The surface this binder covers is made of beta strands, their neighboring loops and a helix near the N terminus of the target, a TrbG/VirB9 family P-type conjugative transfer protein from an unclassified Rickettsia. All structures and binding effects here are computed, not measured.

Target: MMKFKKFLQLLSLFLFIDITHAYDINHIGYGKEIPLTKDYRIRQYLYNPNEIFLLVIHHGFQSYIEVEKSEAIQTISLGDSYSWSINVLDNRVFIKSLEKYLQTNMTIITNKRIYQFDLVSKELDEYKERDFVYAIKFSYL

Starting binder, 72 residues: EVIIVRFDEEGDEAFLEAFVDALEKAIEDNDTNIIGEETFRRIVEPYSKSKGLSPELKERLLRAYEAFKAAQ

The predicted pose of the binder on its target:
């Protein structure tokens, strides 16, 4: 009985590796903005469980992600967290970059949904002030 | 309370534990919209060669993956 359980565990590990190697995950594209806000610095997306959302953070500024009002944020994970400041208030995640020119991923787990983001840190360019993102919000089906 | 998980070996397991807990609850609730199959793979792929994850956790992730794949 103990050897049979070990065999099943080893088989599961082997299948787990096969699953992660069998697909080209580079096909996941970024979610596209919906032009529903009056201010272009407030970006609205349609939530899709198969999409990654790009958030550009400008060094020295704060941006936030807003999930649905009834969602409870439970876990936030960062691939590289030493250079990012994260604060949660209700259904909002406030983010600051502590350095320029960083890239990482971020996952937000709520009681309803899992959100996947790529975070990019830039310096705000005078000629590209329209690139500044104050807030990211979502619509839901 | 919100748990912020930072990248390291201990944080990797804590995150995957929270992730699989969320998936298992969604399966119990018949919630098929919590995550998509492709995003699931995107999240777990960095851990495919991880040496620090327990076999039990990997088995739970596999079961959750198959459940969500079947519901898609």
């Amino acid at each position: 009985m103990m050897k049979f359980k070990k065999f099943l565990q080893l088989l599961s590990l082997f299948l787990f590796i096969d699953i992660t190697h069998a697909y080209d995950i580079n096909h996941i594209g970024y979610g596209k903005e919906i032009p529903l806000t009056k201010d272009y610095r407030i970006r609205q997306y349609l939530y899709n469980p198969n999409e990654i959302f790009l958030l550009v953070i400008h060094h020295g500024f704060q941006s936030y992600i807003e999930v649905e009002k009834s969602e409870a944020i439970q876990t936030i994970s960062l691939g590289d967290s030493y250079s990012w400041s994260i604060n949660v208030l209700d259904n909002r995640v406030f983010i600051k970059s502590l350095e320029k020119y960083l890239q990482t991923n971020m996952t937000i787990i709520t009681n309803k949904r899992i959100y996947q983001f790529d975070l990019v840190s830039k310096e705000l360019d005078e000629y590209k002030e329209r690139d500044f993102v104050y807030a990211i919000k979502f619509s839901y089906l | 309370e919100v748990i912020i998980v930072r990248f390291d070996e201990e944080g990797d397991e804590a995150f995957l534990e929270a992730f699989v807990d969320a998936l298992e609850k969604a399966i119990e609730d018949n919630d098929t919209n919590i995550i998509g199959e492709e995003t699931f793979r995107r999240i777990v792929e960095p851990y495919s060669k991880s040496k620090g994850l327990s076999p039990e956790l990997k088995e739970r992730l596999l079961r959750a993956y198959e459940a969500f794949k079947a519901a898609q």

Each variant carries replacements in the binder and is compared with the parent, the best design up to that point.

## Variant 1

In the binder's second helix, T39 hydrogen-bonds to the backbone of target P49 and touches target Q116, while R41 rests on target Y23. Would T39E+R41Y be predicted to bind better or worse than the parent?

Prediction: Far worse. No reliable pose emerges. Glutamate may be too long for threonine's niche, but either replacement could be responsible.

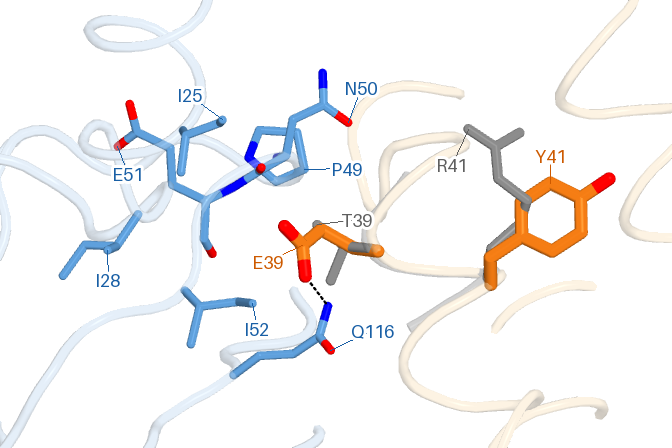
T39E+R41Y near target P49, N50 and Q116, with old side chains gray, new ones orange and target residues blue. These views use one predicted model apiece and draw its polar contacts as dashes; a bond that most other predictions lack is treated as absent in the text.

## Variant 2

I4, on the binder's strand, touches target I86. F15, in the first helix, lies against target S77, T107 and I109. Does I4V+F15L improve modelled binding, or is it a liability?

Prediction: It's a serious liability. The binder finds no convincing placement. Both side chains shrink, possibly leaving hydrophobic gaps.

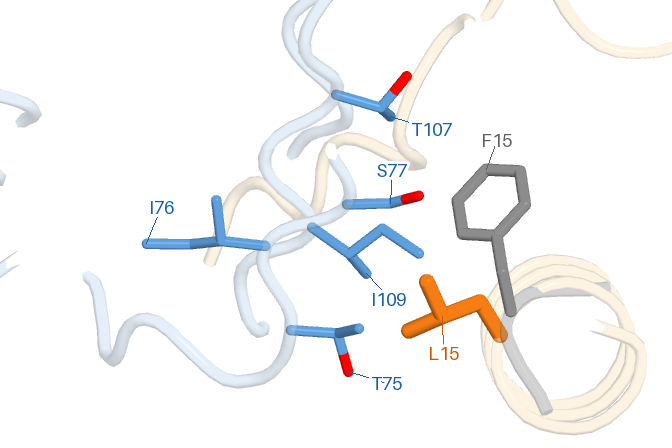
F15L overlaid on the parent's pose, near target S77, T107 and I109.

## Variant 3

F15 sits on those same strand residues, and second-helix E45 touches target I25. Which way does predicted affinity move with F15L+E45Q?

Prediction: Sharply downward. The pose is again uncertain. F15L is common to both variants, suggesting that leucine cannot stand in for the broad ring.

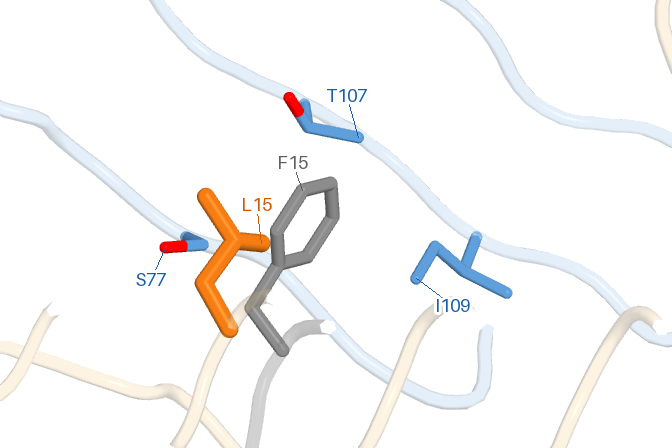
F15L beside target S77, T107 and I109.

## Variant 4

First-helix A18 only grazes target T75 and I109. Second-helix E38 touches target I28 and makes a backbone hydrogen bond to target N50. Does A18V+E38K lose predicted affinity?

Prediction: No, it gains a great deal, and becomes the parent. K38 keeps the N50 bond, forms a salt bridge with target E51, hydrogen-bonds to the backbone of target G29 and touches target I52. The pose shifts, giving binder T39 more contacts and binder I34 fewer. V18 still makes little contact, so the charge reversal near E51 is the likelier cause, though it is not tested alone.

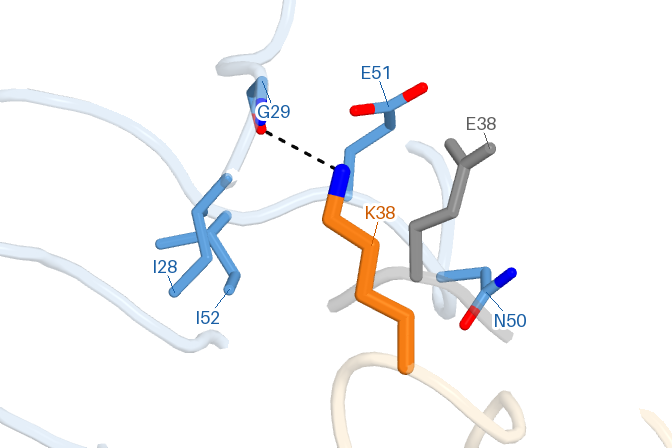
E38K among target I28, G29, N50, E51 and I52.

## Variant 5

F15 still covers target S77, T107 and I109, while R41 now has no stable partner. What is the expected effect of F15Y+R41E on binding?

Prediction: Expected to diminish it greatly. No dependable pose results. Tyrosine's hydroxyl may fit poorly against the strands, although the charge reversal could also matter.

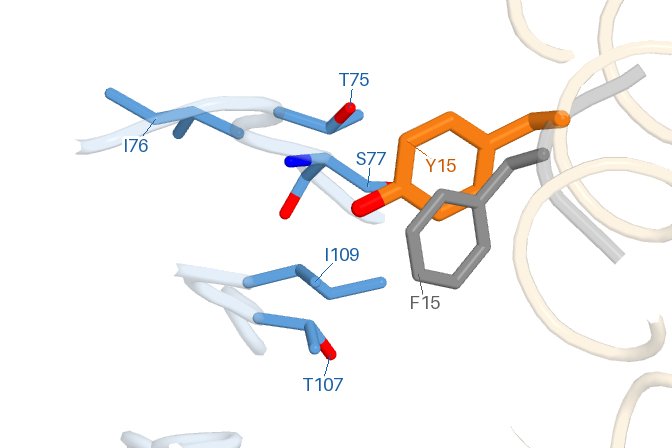
F15Y overlaid on the parent's pose, near target S77, T107 and I109.

## Variant 6

V5, on the binder's strand, pairs through its backbone with target I76 and L78 and touches target S77. Loop residue E10 has no lasting contact. Would V5Y+E10K be predicted to bind better or worse?

Prediction: Far better, so both replacements carry forward. Y5 preserves the pairing and extends onto target T75, while binder I4 gains target I76 and binder R6 gains target L78. The ring plausibly covers more of the sheet. K10 finds no steady partner, but its charge may contribute.

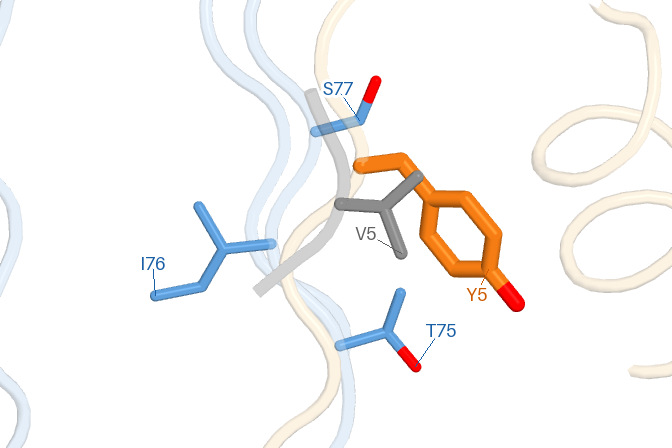
V5Y beside target T75, I76 and S77.

## Variant 7

Loop residue I35 leans on target I114, and second-helix E37 bonds through its backbone to target N50. Does I35F+E37D improve modelled binding, or is it a liability?

Prediction: It's a major liability. The complex has no trustworthy pose. Phenylalanine may crowd I114, though aspartate could also unsettle the start of the helix.

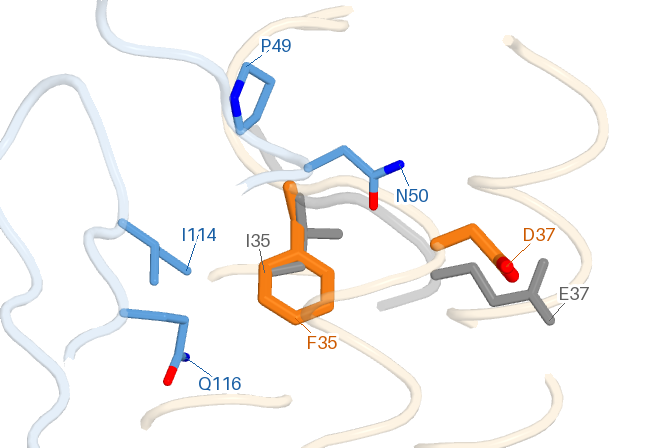
I35F+E37D near target P49, N50, I114 and Q116.

## Variant 8

Strand residue R6 touches target L78 and S81 and hydrogen-bonds to the backbone at S81 and W84. T39 bonds to target P49 and N50 and touches target E51 and Q116. Which way does predicted affinity move with R6G+T39N?

Prediction: Downward. G6 gives up arginine's bonds. N39 adds a bond to the backbone of target E51, but binder K38 loses its salt bridge there. Either loss could explain the decline.

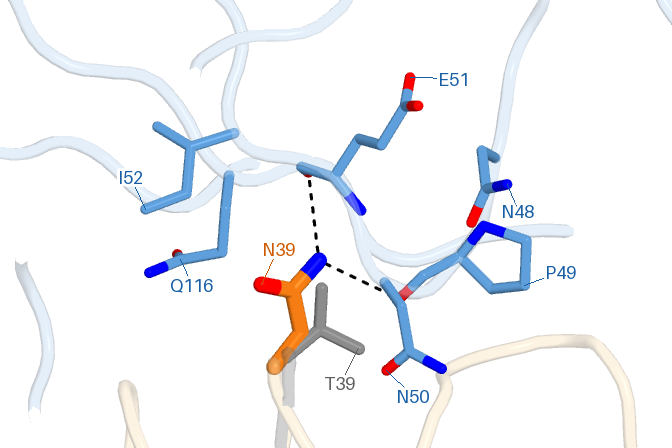
T39N among target P49, N50, E51 and Q116.

## Variant 9

I4 now touches target I76 and I86, and F15 spans target T75, S77, T107 and I109. Does I4N+F15Y lose predicted affinity?

Prediction: Yes, a great deal. No credible pose is found. Both replacements add polar groups where hydrocarbon meets the target, probably at a cost in stripping away water.

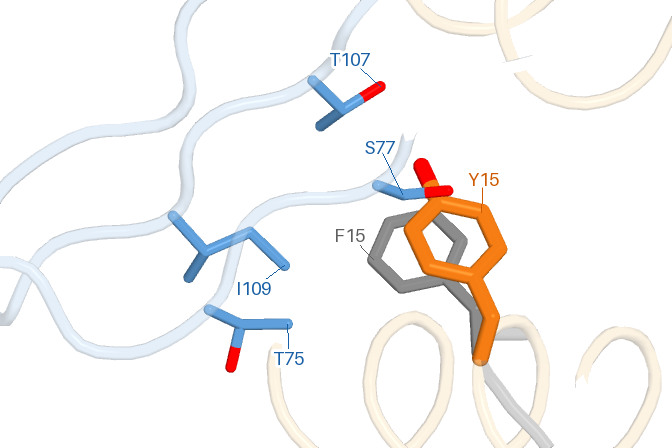
F15Y overlaid on the parent's pose, near target T75, S77, T107 and I109.

## Variant 10

I35 contacts target I114, and second-helix V44 just brushes target T20. What is the expected effect of I35M+V44H on binding?

Prediction: Expected to diminish it greatly. M35 still reaches I114, H44 has no steady partner, and binder I43 loses target T107. These modest changes do not explain so large a drop.

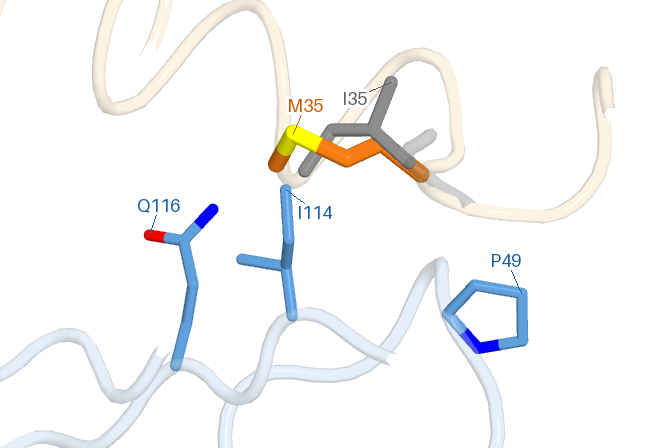
I35M near target P49, I114 and Q116.

## Variant 11

R6 reaches target L78, S81 and W84, while E37 holds target N50 through its backbone. Would R6G+E37L be predicted to bind better or worse?

Prediction: Neither; about the same, and the parent stays. G6 makes almost no contact, and L37 keeps the backbone bond. Arginine's bonds thus seem dispensable, pointing to T39N as the likelier cost in variant 8.

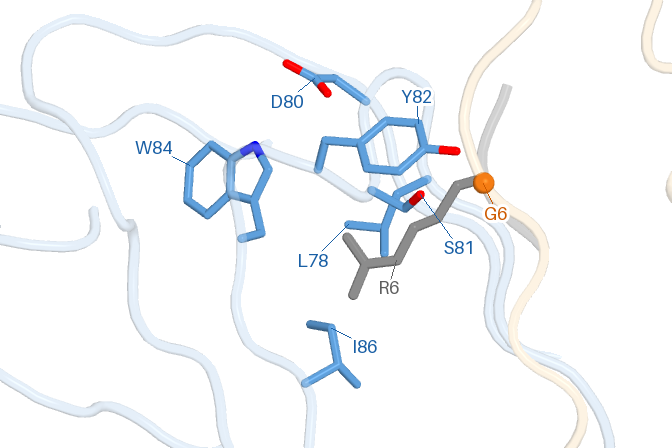
R6G near target L78, S81 and W84.

## Variant 12

Y5 lies over target T75 and S77, and second-helix I43 touches target T107 and Q116. Does Y5T+I43E improve modelled binding, or is it a liability?

Prediction: It's a severe liability. The binder's placement becomes uncertain. Losing the ring and pressing a charge against the sheet could each do harm.

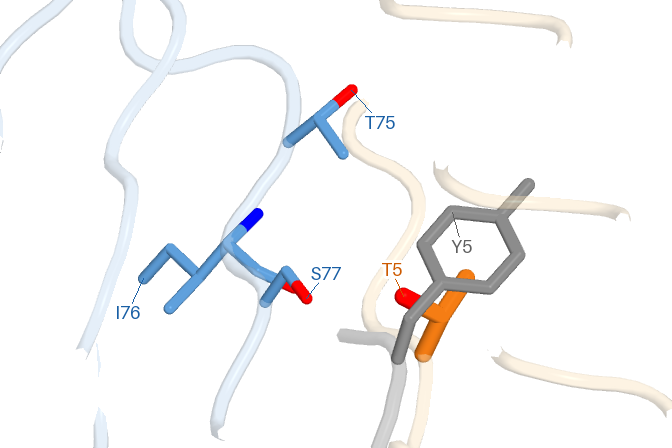
Y5T overlaid on the parent's pose, near target T75, I76 and S77.

## Variant 13

E1, at the binder's tip, scarcely meets target Q74, while I4 sits against target I76 and I86. Which way does predicted affinity move with E1F+I4D?

Prediction: Steeply downward. F1 touches target Q74 and V88, but the pose shifts. D4 takes up the backbone pairing with target I76 and L78, and binder V2 loses its hydrophobic contacts. The strand appears to slip register, perhaps to keep aspartate away from the isoleucines.

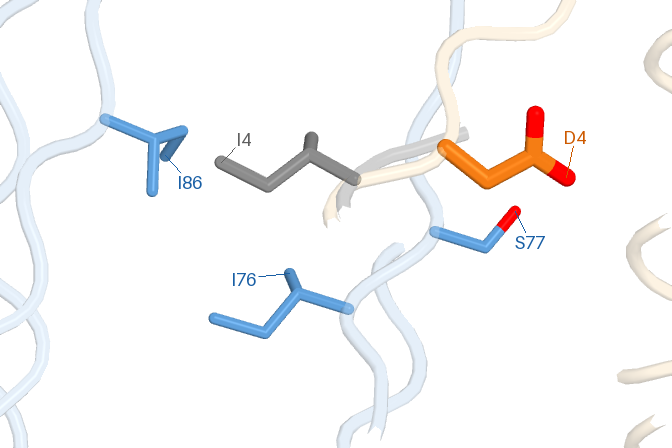
I4D near target I76, S77 and I86.

## Variant 14

R41 now rests on target I19 and Y23. Its neighbor R42 touches target I52 and forms a salt bridge with target D118. Does R41S+R42I lose predicted affinity?

Prediction: Yes, heavily. No pose is well supported. Removing both long, positive side chains presumably sacrifices packing as well as the salt bridge.

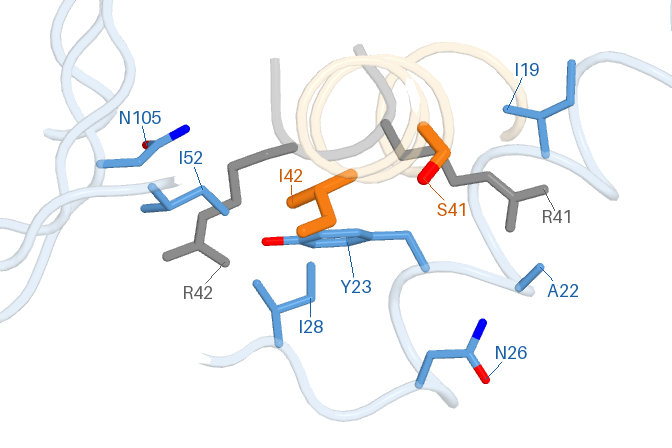
R41S+R42I overlaid on the parent's pose, near target I19, Y23 and I52.

## Variant 15

E37 bonds to target N50, and K38 engages target I28, G29, N50 and E51. What is the expected effect of E37L+K38R on binding?

Prediction: Essentially none, and the parent stays. L37 retains the backbone bond, and R38 keeps the G29 bond and the E51 salt bridge. Either positive side chain seems to serve.

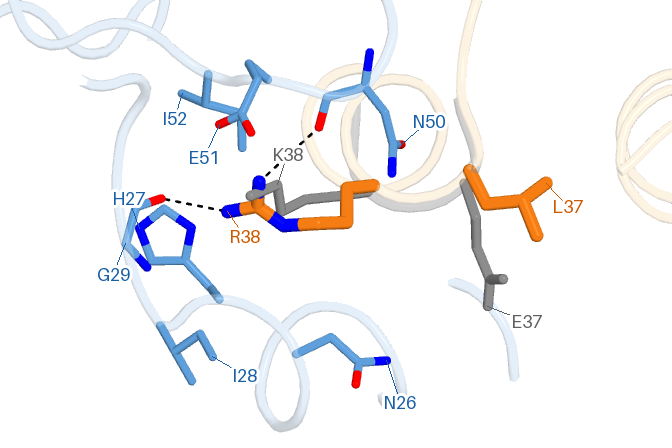
E37L+K38R near target G29, N50 and E51.

## Variant 16

F15 covers target T75, S77, T107 and I109. Third-helix L62 nestles against S12, L15, F16 and I19 on the target's helix. Would F15Q+L62V be predicted to bind better or worse?

Prediction: Far worse. Q15 offers only a hydrogen bond to target S77, and V62 loses steady contact. That bond probably cannot repay the packing lost at both sites.

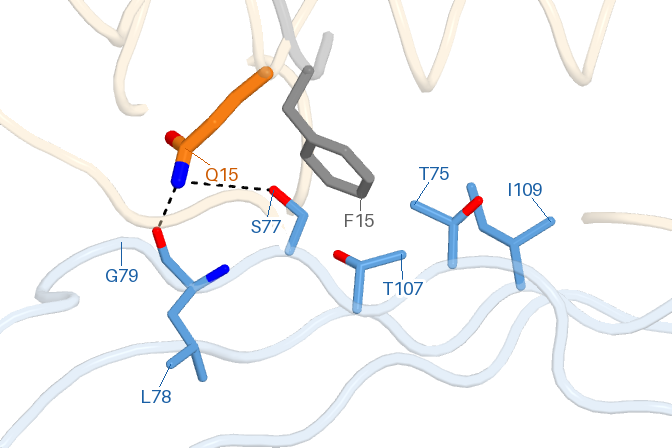
F15Q near target T75, S77, T107 and I109.

## Variant 17

Loop residue L53 touches target F16, which third-helix L61 only skims. Does L53W+L61D improve modelled binding, or is it a liability?

Prediction: It's a large liability. The pose shifts, and neither new residue holds a contact. Tryptophan's bulk or aspartate's charge may disturb how the binder's helices fit around F16.

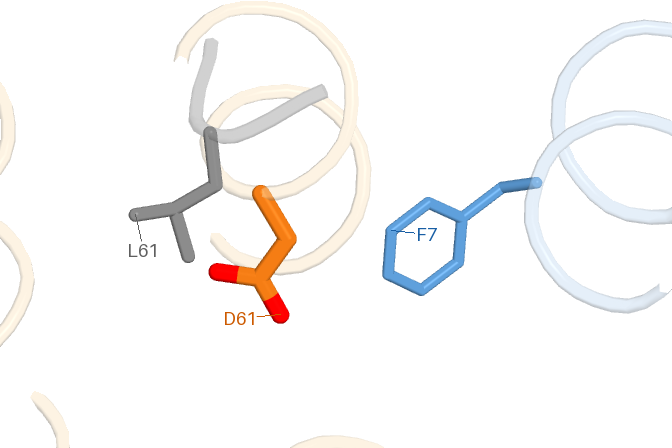
L61D with target F7, the parent laid onto the variant's pose.

## What does this target want from a binder?

The best design is variant 6, carrying V5Y+E10K+A18V+E38K. It has a confidently modelled interface and is predicted to bind far better than the start.

Final binder: EVIIYRFDEKGDEAFLEVFVDALEKAIEDNDTNIIGEKTFRRIVEPYSKSKGLSPELKERLLRAYEAFKAAQ

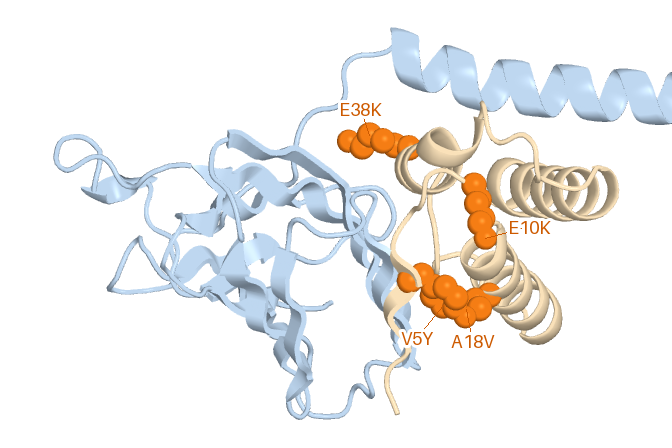
The final complex, with the target pale blue, the binder pale orange and side chains that differ from the start as orange spheres.

The predictions favor a binder strand paired with target Q74, I76 and L78, with isoleucine at position 4 and tyrosine at 5. They favor phenylalanine at 15 over the target's sheet, and hydrophobic residues at 35, 43, 53 and 62, including leucines against the target's helix. In the second helix, they favor lysine or arginine at 38 facing target E51, threonine at 39, and arginines at 41 and 42, the latter facing target D118. Positions 6 and 37 look tolerant.

The predictions argue against polar or charged residues at the hydrophobic contacts, smaller side chains at 4, 15 or 62, and longer ones at 35 or 39. Every variant pairs two replacements, so these individual preferences remain inferences.